Designing an antibody Fv against an NfeD-like protein

The target is an NfeD-like C-terminal domain-containing protein from Acetobacteraceae: MASHFRRATGYGRQVPLHFAVRQIVPRGVTVTFAPDIDTEAPVDWQGGREWNKVLASSVAQAGDVIDVGRNKVTIRRRIR

The starting Fv, numbered sequentially along each chain, is: VH: QVQLQESGPGLVKPSETLSLTCTVSGFFGELYQWHWVRQAPGKGLEWLGVINQDGETKYNTPFTSRLTISVDTSKNQFSLKLSSVTAADTAVYYCARSKSLIFPHWGQGTLVTVSS VL: EIVLTQSPDFQSVTPKEKVTITCRASQSVGSGLHWYQQKPDQSPKLLIKHASTLLSGIPSRFSGSGSGTDFTLTINSLEAEDAATYYCQQFQNGKVTFGQGTKLEIK

All structures here are computed, and effects on binding are estimated from them rather than measured.

Problem 1. VH Gln33, in CDR-H1, rests against target Pro35. What does VH Q33M do?

Solution. It is predicted to boost binding, and the edited design becomes the parent sequence. Methionine keeps the proline contact and also reaches target Phe33, probably suiting these nonpolar rings better than an amide does. Elsewhere, VH Lys58 gains a salt bridge to target Asp36.

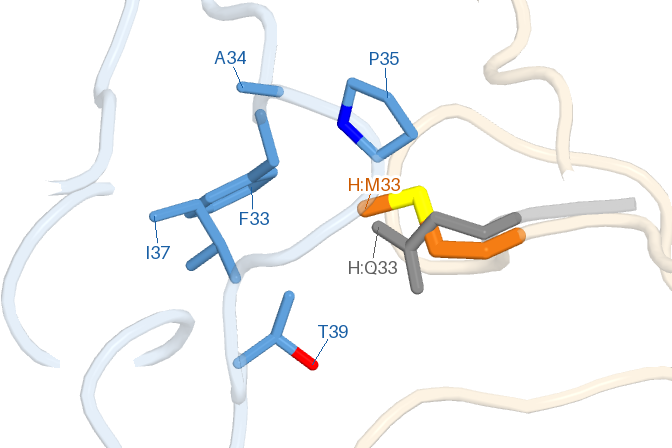
VH Q33M, with the old side chain gray, the new one orange, and target residues including Phe33 and Pro35 blue. Throughout, dashed lines are the polar contacts of just the one model drawn; a bond that most other predictions lack is treated as absent in the text.

Problem 2. In CDR-H3, VH Leu101 lies against target Asp36 and Asp38. How does VH L101G fare?

Solution. Predicted binding is much weaker. Glycine makes no lasting contact, and VH Val50 and Asn52 lose touch with target Pro35. Removing the side chain likely leaves a gap and makes the loop more flexible.

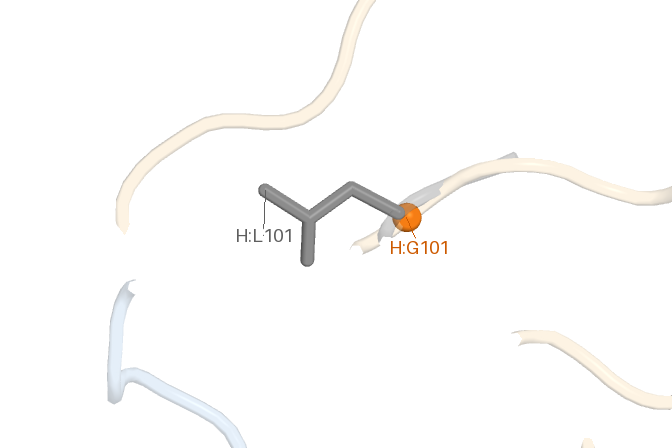
VH L101G, with the old binder overlaid on the new pose and no target residue near enough to draw.

Problem 3. VH Met33 touches target Phe33 and Pro35. What follows from VH M33L?

Solution. The edit is expected to hurt considerably. Leucine retains target Pro35 but loses target Phe33. Hydrophobicity alone seems insufficient, since the branched side chain lacks methionine's reach.

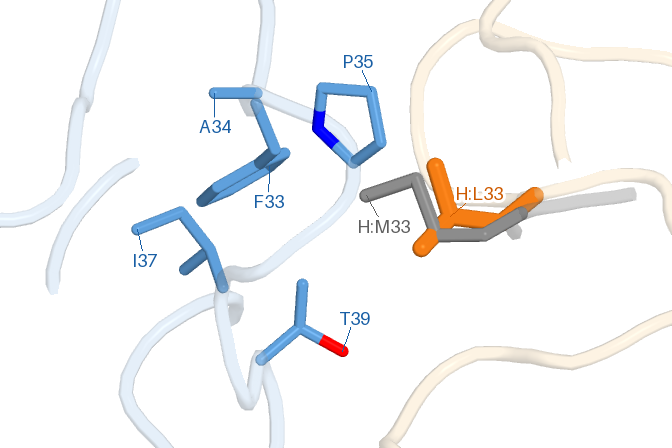
VH M33L beside target Phe33, Ala34 and Pro35.

Problem 4. With VH Met33 still spanning target Phe33 and Pro35, what does VH M33F do?

Solution. Predicted binding is improved, and the edit joins the parent sequence. The new ring touches target Phe33, Ala34, Pro35 and Thr39. Its broad, rigid face probably covers this patch more fully, outweighing the loss of the salt bridge between VH Lys58 and target Asp36.

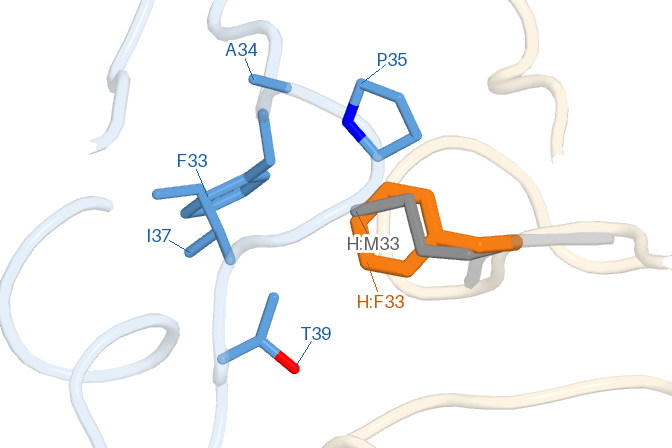
VH M33F among target Phe33, Ala34, Pro35 and Thr39.

Problem 5. VH Phe33 now covers target Phe33, Ala34, Pro35 and Thr39. How does a different ring, VH F33H, compare?

Solution. Predicted binding is reduced. Histidine hydrogen-bonds to the backbone of target Phe33, Ala34 and Pro35, but its packing shrinks to target Phe33 and Pro35. The new bonds may not repay the lost coverage and the cost of stripping water from a polar ring.

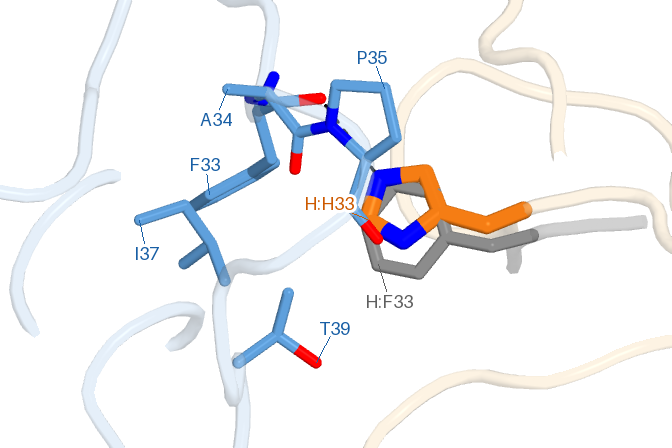
VH F33H next to target Phe33, Ala34 and Pro35.

Problem 6. VH Asp54, in CDR-H2, hydrogen-bonds to target Thr32 and forms a salt bridge with target Lys72. VL Phe91, in CDR-L3, touches target Asp36. What happens with VH D54Q and VL F91L together?

Solution. The design is far less likely to bind, by the model. VH Gln54 still touches target Thr32 but makes neither polar link, while VL Leu91 has no stable partner. Both edits remove interactions, so either could be responsible.

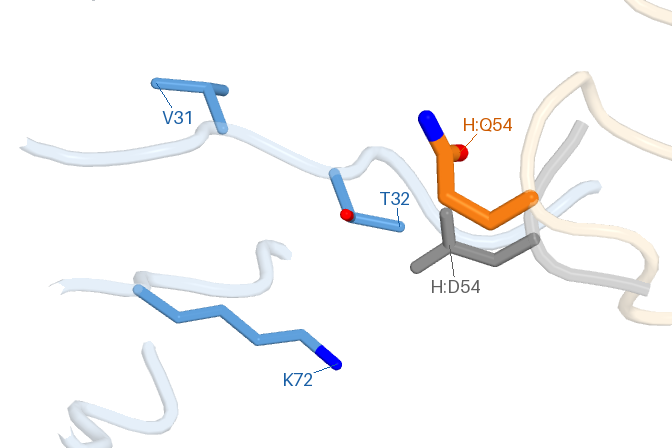
VH D54Q near target Val31, Thr32 and Lys72.

Problem 7. In the parent sequence, VH Leu101 leans on target Asp38. What is the effect of VH L101Q?

Solution. It is predicted to diminish binding. Glutamine keeps that contact and adds a hydrogen bond to the backbone of target Asp36, so the contacts alone do not explain the result. Partly burying an amide may cost more than the bond returns.

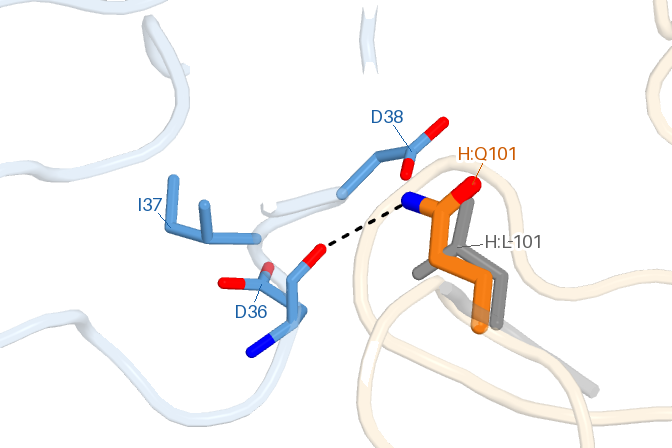
VH L101Q alongside target Asp36, Ile37 and Asp38.

Problem 8. VH Glu56, in CDR-H2, touches target Ala34 and Pro35 and forms a salt bridge with target Arg76. What comes of VH E56D?

Solution. Predicted binding is essentially unchanged, and the parent sequence keeps glutamate. The shorter aspartate only grazes target Thr32 and Pro35 and loses the salt bridge. That bridge may contribute little, as is common for charge pairs exposed to water.

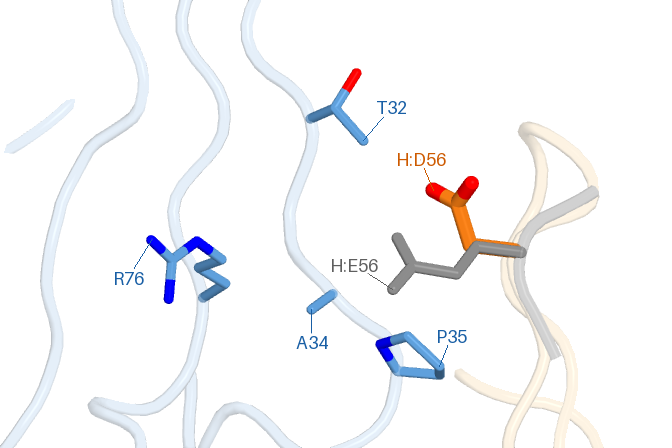
VH E56D with target Thr32, Ala34, Pro35 and Arg76.

Problem 9. VH Leu31, in CDR-H1, contacts target His18 and Phe33, while VL Lys95, in CDR-L3, has no consistent partner on the target. How do VH L31N and VL K95Q fare together?

Solution. Predicted binding is stronger, and both edits enter the parent sequence. VH Asn31 keeps leucine's partners and adds target Thr39, including a hydrogen bond through the binder's backbone. VL Gln95 remains out of steady contact. A salt bridge forms between VH Glu30 and target Arg22, while that between VH Asp54 and target Lys72 disappears. A better-seated CDR-H1 is a plausible cause, but this trial cannot separate the two edits.

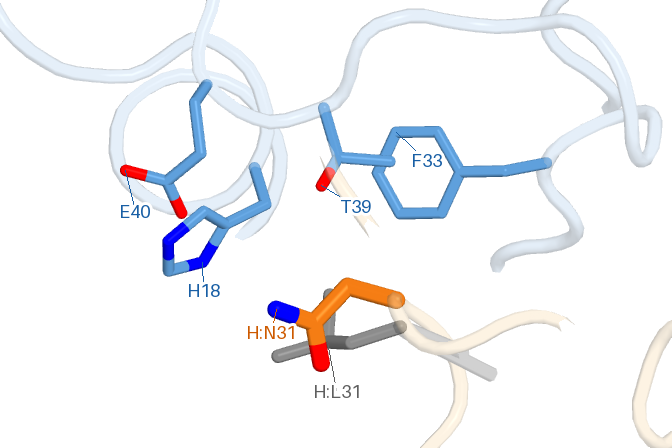
VH L31N among target His18, Phe33, Thr39 and Glu40.

Problem 10. VH Phe33 still meets target Phe33, Ala34, Pro35 and Thr39. What does VH F33L do in this setting?

Solution. Predicted binding is sharply reduced. Leucine reaches only target Pro35, and VH Asn31 loses target His18 and Thr39. The ring may both cover its own patch and help position the neighboring part of the loop.

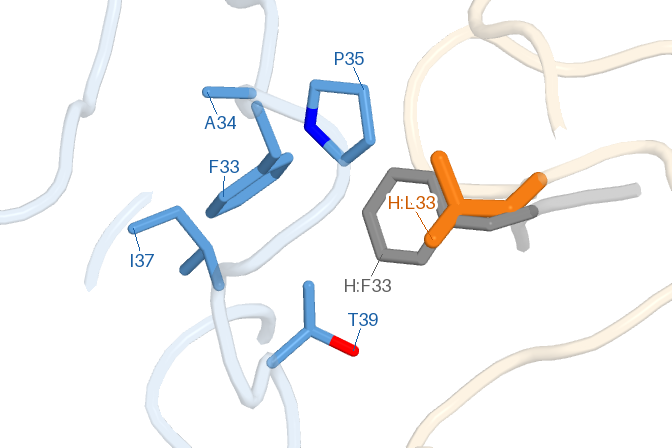
VH F33L facing target Phe33, Pro35 and Thr39.

Problem 11. VH F33Q puts the starting glutamine back against the same target patch. How does it compare with the parent sequence?

Solution. The model makes this design much less likely to bind. Glutamine touches only target Pro35, and VH Asp54 regains target Lys72 but loses its hydrogen bond to target Thr32. As with leucine, poor coverage is the likely weakness.

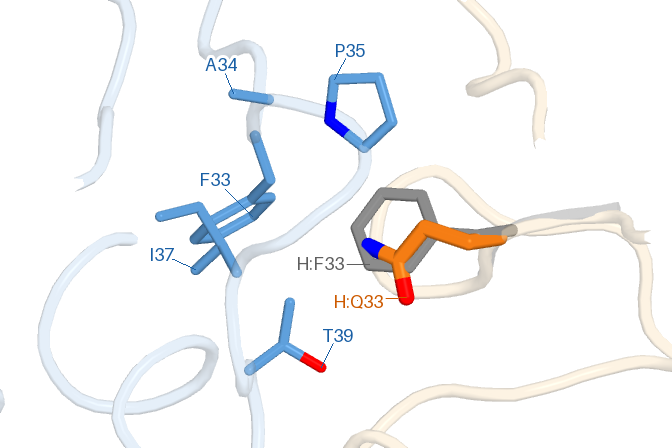
VH F33Q beside target Phe33, Pro35 and Thr39.

Problem 12. VH Val50, in CDR-H2, sits against target Pro35. What results from VH V50L?

Solution. The edit is predicted to diminish binding greatly. Leucine still touches the proline, but the Fv shifts on the target. VH Asn31 loses target His18 and Thr39, while VH Leu101 picks up target Asp36 and Ile37. There is probably too little room for the extra carbon.

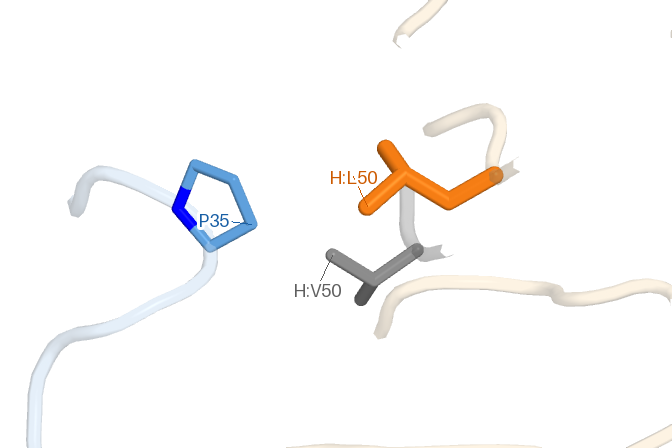
VH V50L next to target Pro35.

Problem 13. VH Asn52, also in CDR-H2, hydrogen-bonds to the backbone of target Phe33. What does VH N52V do?

Solution. Predicted binding is far weaker. Valine touches target Pro35, but its side chain cannot hydrogen-bond, and VH Asn31 slips away from target His18 and Phe33. The bond to the target's strand likely aligns the binder in a way that nonpolar contact cannot.

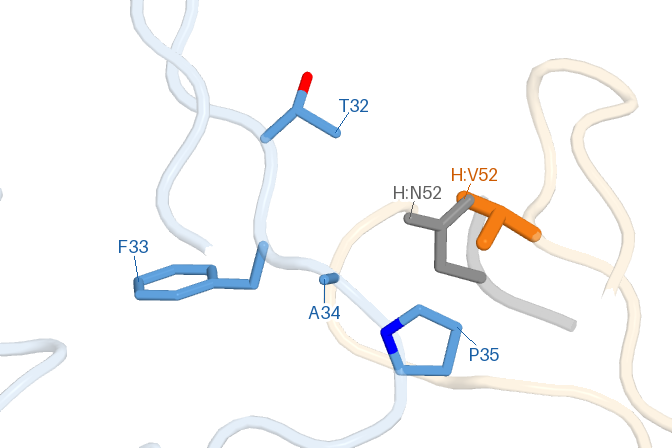
VH N52V along target Thr32, Phe33, Ala34 and Pro35.

Problem 14. VH Lys58, in CDR-H2, brushes target Pro35 and Asp36. How does VH K58Y fare?

Solution. It is expected to hurt substantially. Tyrosine settles against target Pro35, but the binder moves, breaking the salt bridge from VH Glu30 to target Arg22 and parting VH Asn31 from target His18. As at VH position 50, added bulk near the proline appears to disturb CDR-H1.

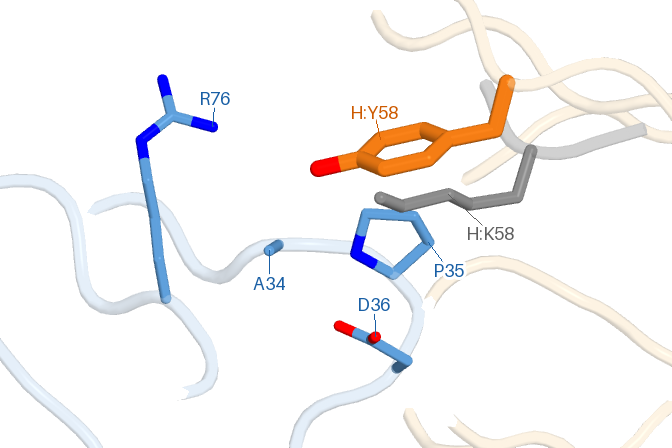
VH K58Y near target Pro35, Asp36 and Arg76.

Problem 15. VH Lys99, in CDR-H3, hydrogen-bonds through its backbone to target Thr39 and forms a salt bridge with target Glu40. VH Phe33 covers the patch around target Pro35. What happens when VH K99R accompanies VH F33Q?

Solution. Predicted binding is greatly reduced. Arginine reproduces lysine's contacts, while glutamine again reaches only target Pro35. VH F33Q alone causes a large drop in trial 11, so it could account for this one, leaving arginine's own effect uncertain.

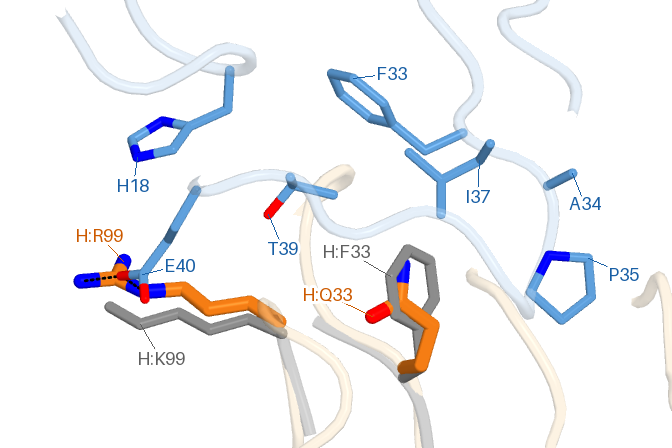
VH K99R and F33Q with target residues including Phe33, Pro35, Thr39 and Glu40.

Problem 16. In CDR-H3, VH Ser100 touches target Glu40 and VH Leu101 touches target Asp38. What follows from VH S100D with VH L101W?

Solution. The pair leaves predicted binding much weaker. Aspartate only skims target Asp38 and Glu40. Tryptophan lies against target Pro35 and Asp36 and hydrogen-bonds to the backbone of target Ile37, while VH Asp54 loses its hydrogen bond to target Thr32. Repulsion from the acidic target loop, crowding by the large ring, or both could be at work.

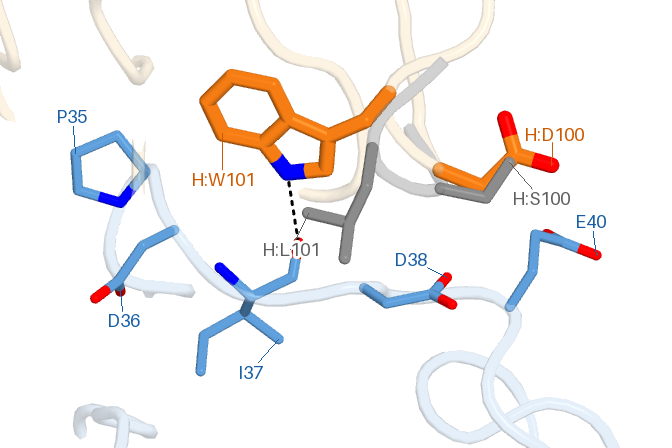
VH L101W and S100D along target Pro35, Asp36, Ile37, Asp38 and Glu40.

Problem 17. VH Lys58 lightly contacts target Pro35 and Asp36, and VL Phe91 rests on target Asp36. What do VH K58Q and VL F91W do together?

Solution. The design is less likely to bind, by the model. Glutamine sits against both target residues and hydrogen-bonds to target Asp36, which tryptophan also touches. These contacts do not explain the decline, and neither edit is tested alone.

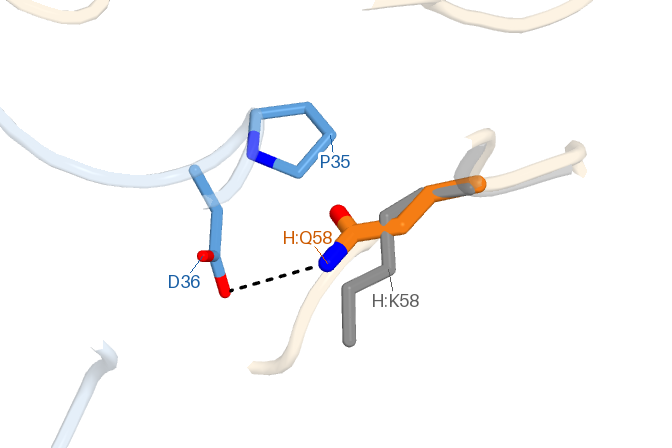
VH K58Q beside target Pro35 and Asp36.

The best design carries VH L31N, VH Q33F (reached through methionine) and VL K95Q. Its interface is modelled with confidence, and its predicted binding is far stronger than that of the starting Fv.

Its sequence is: VH: QVQLQESGPGLVKPSETLSLTCTVSGFFGENYFWHWVRQAPGKGLEWLGVINQDGETKYNTPFTSRLTISVDTSKNQFSLKLSSVTAADTAVYYCARSKSLIFPHWGQGTLVTVSS VL: EIVLTQSPDFQSVTPKEKVTITCRASQSVGSGLHWYQQKPDQSPKLLIKHASTLLSGIPSRFSGSGSGTDFTLTINSLEAEDAATYYCQQFQNGQVTFGQGTKLEIK

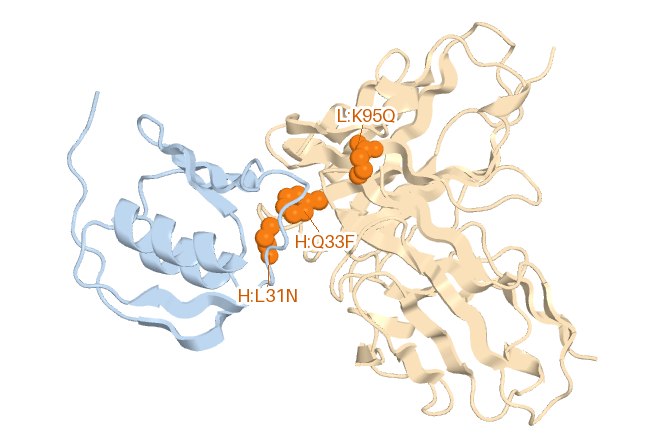
The final complex, with the target pale blue, the binder pale orange, and side chains that differ from the start as orange spheres.

Against this target, the predictions favor a binder that closely follows the strand and loop from target Thr32 to Glu40. The clearest preference is for a broad nonpolar ring at VH position 33, where phenylalanine covers target Phe33, Ala34, Pro35 and Thr39. Around it, they favor compact VH Val50 against target Pro35, VH Asn52 bonded to the target backbone, and a medium-sized nonpolar side chain, VH Leu101, against target Asp38.

Other contacts are less directly tested. The best design has VH Asn31 on target His18, Phe33 and Thr39, VH Asp54 on target Thr32, and VL Phe91 on target Asp36. Opposite charges pair VH Glu30 with target Arg22 and VH Lys99 with target Glu40, while VH position 56 accepts either acidic residue.

The predictions argue against leucine or polar side chains at VH position 33, extra bulk at VH positions 50 and 58, valine at VH position 52, and glycine or glutamine at VH position 101. More tentatively, they discourage adding negative charge or a large ring to CDR-H3 beside the acidic loop. They favor keeping the overall fit over adding a hydrogen bond at the expense of nonpolar packing.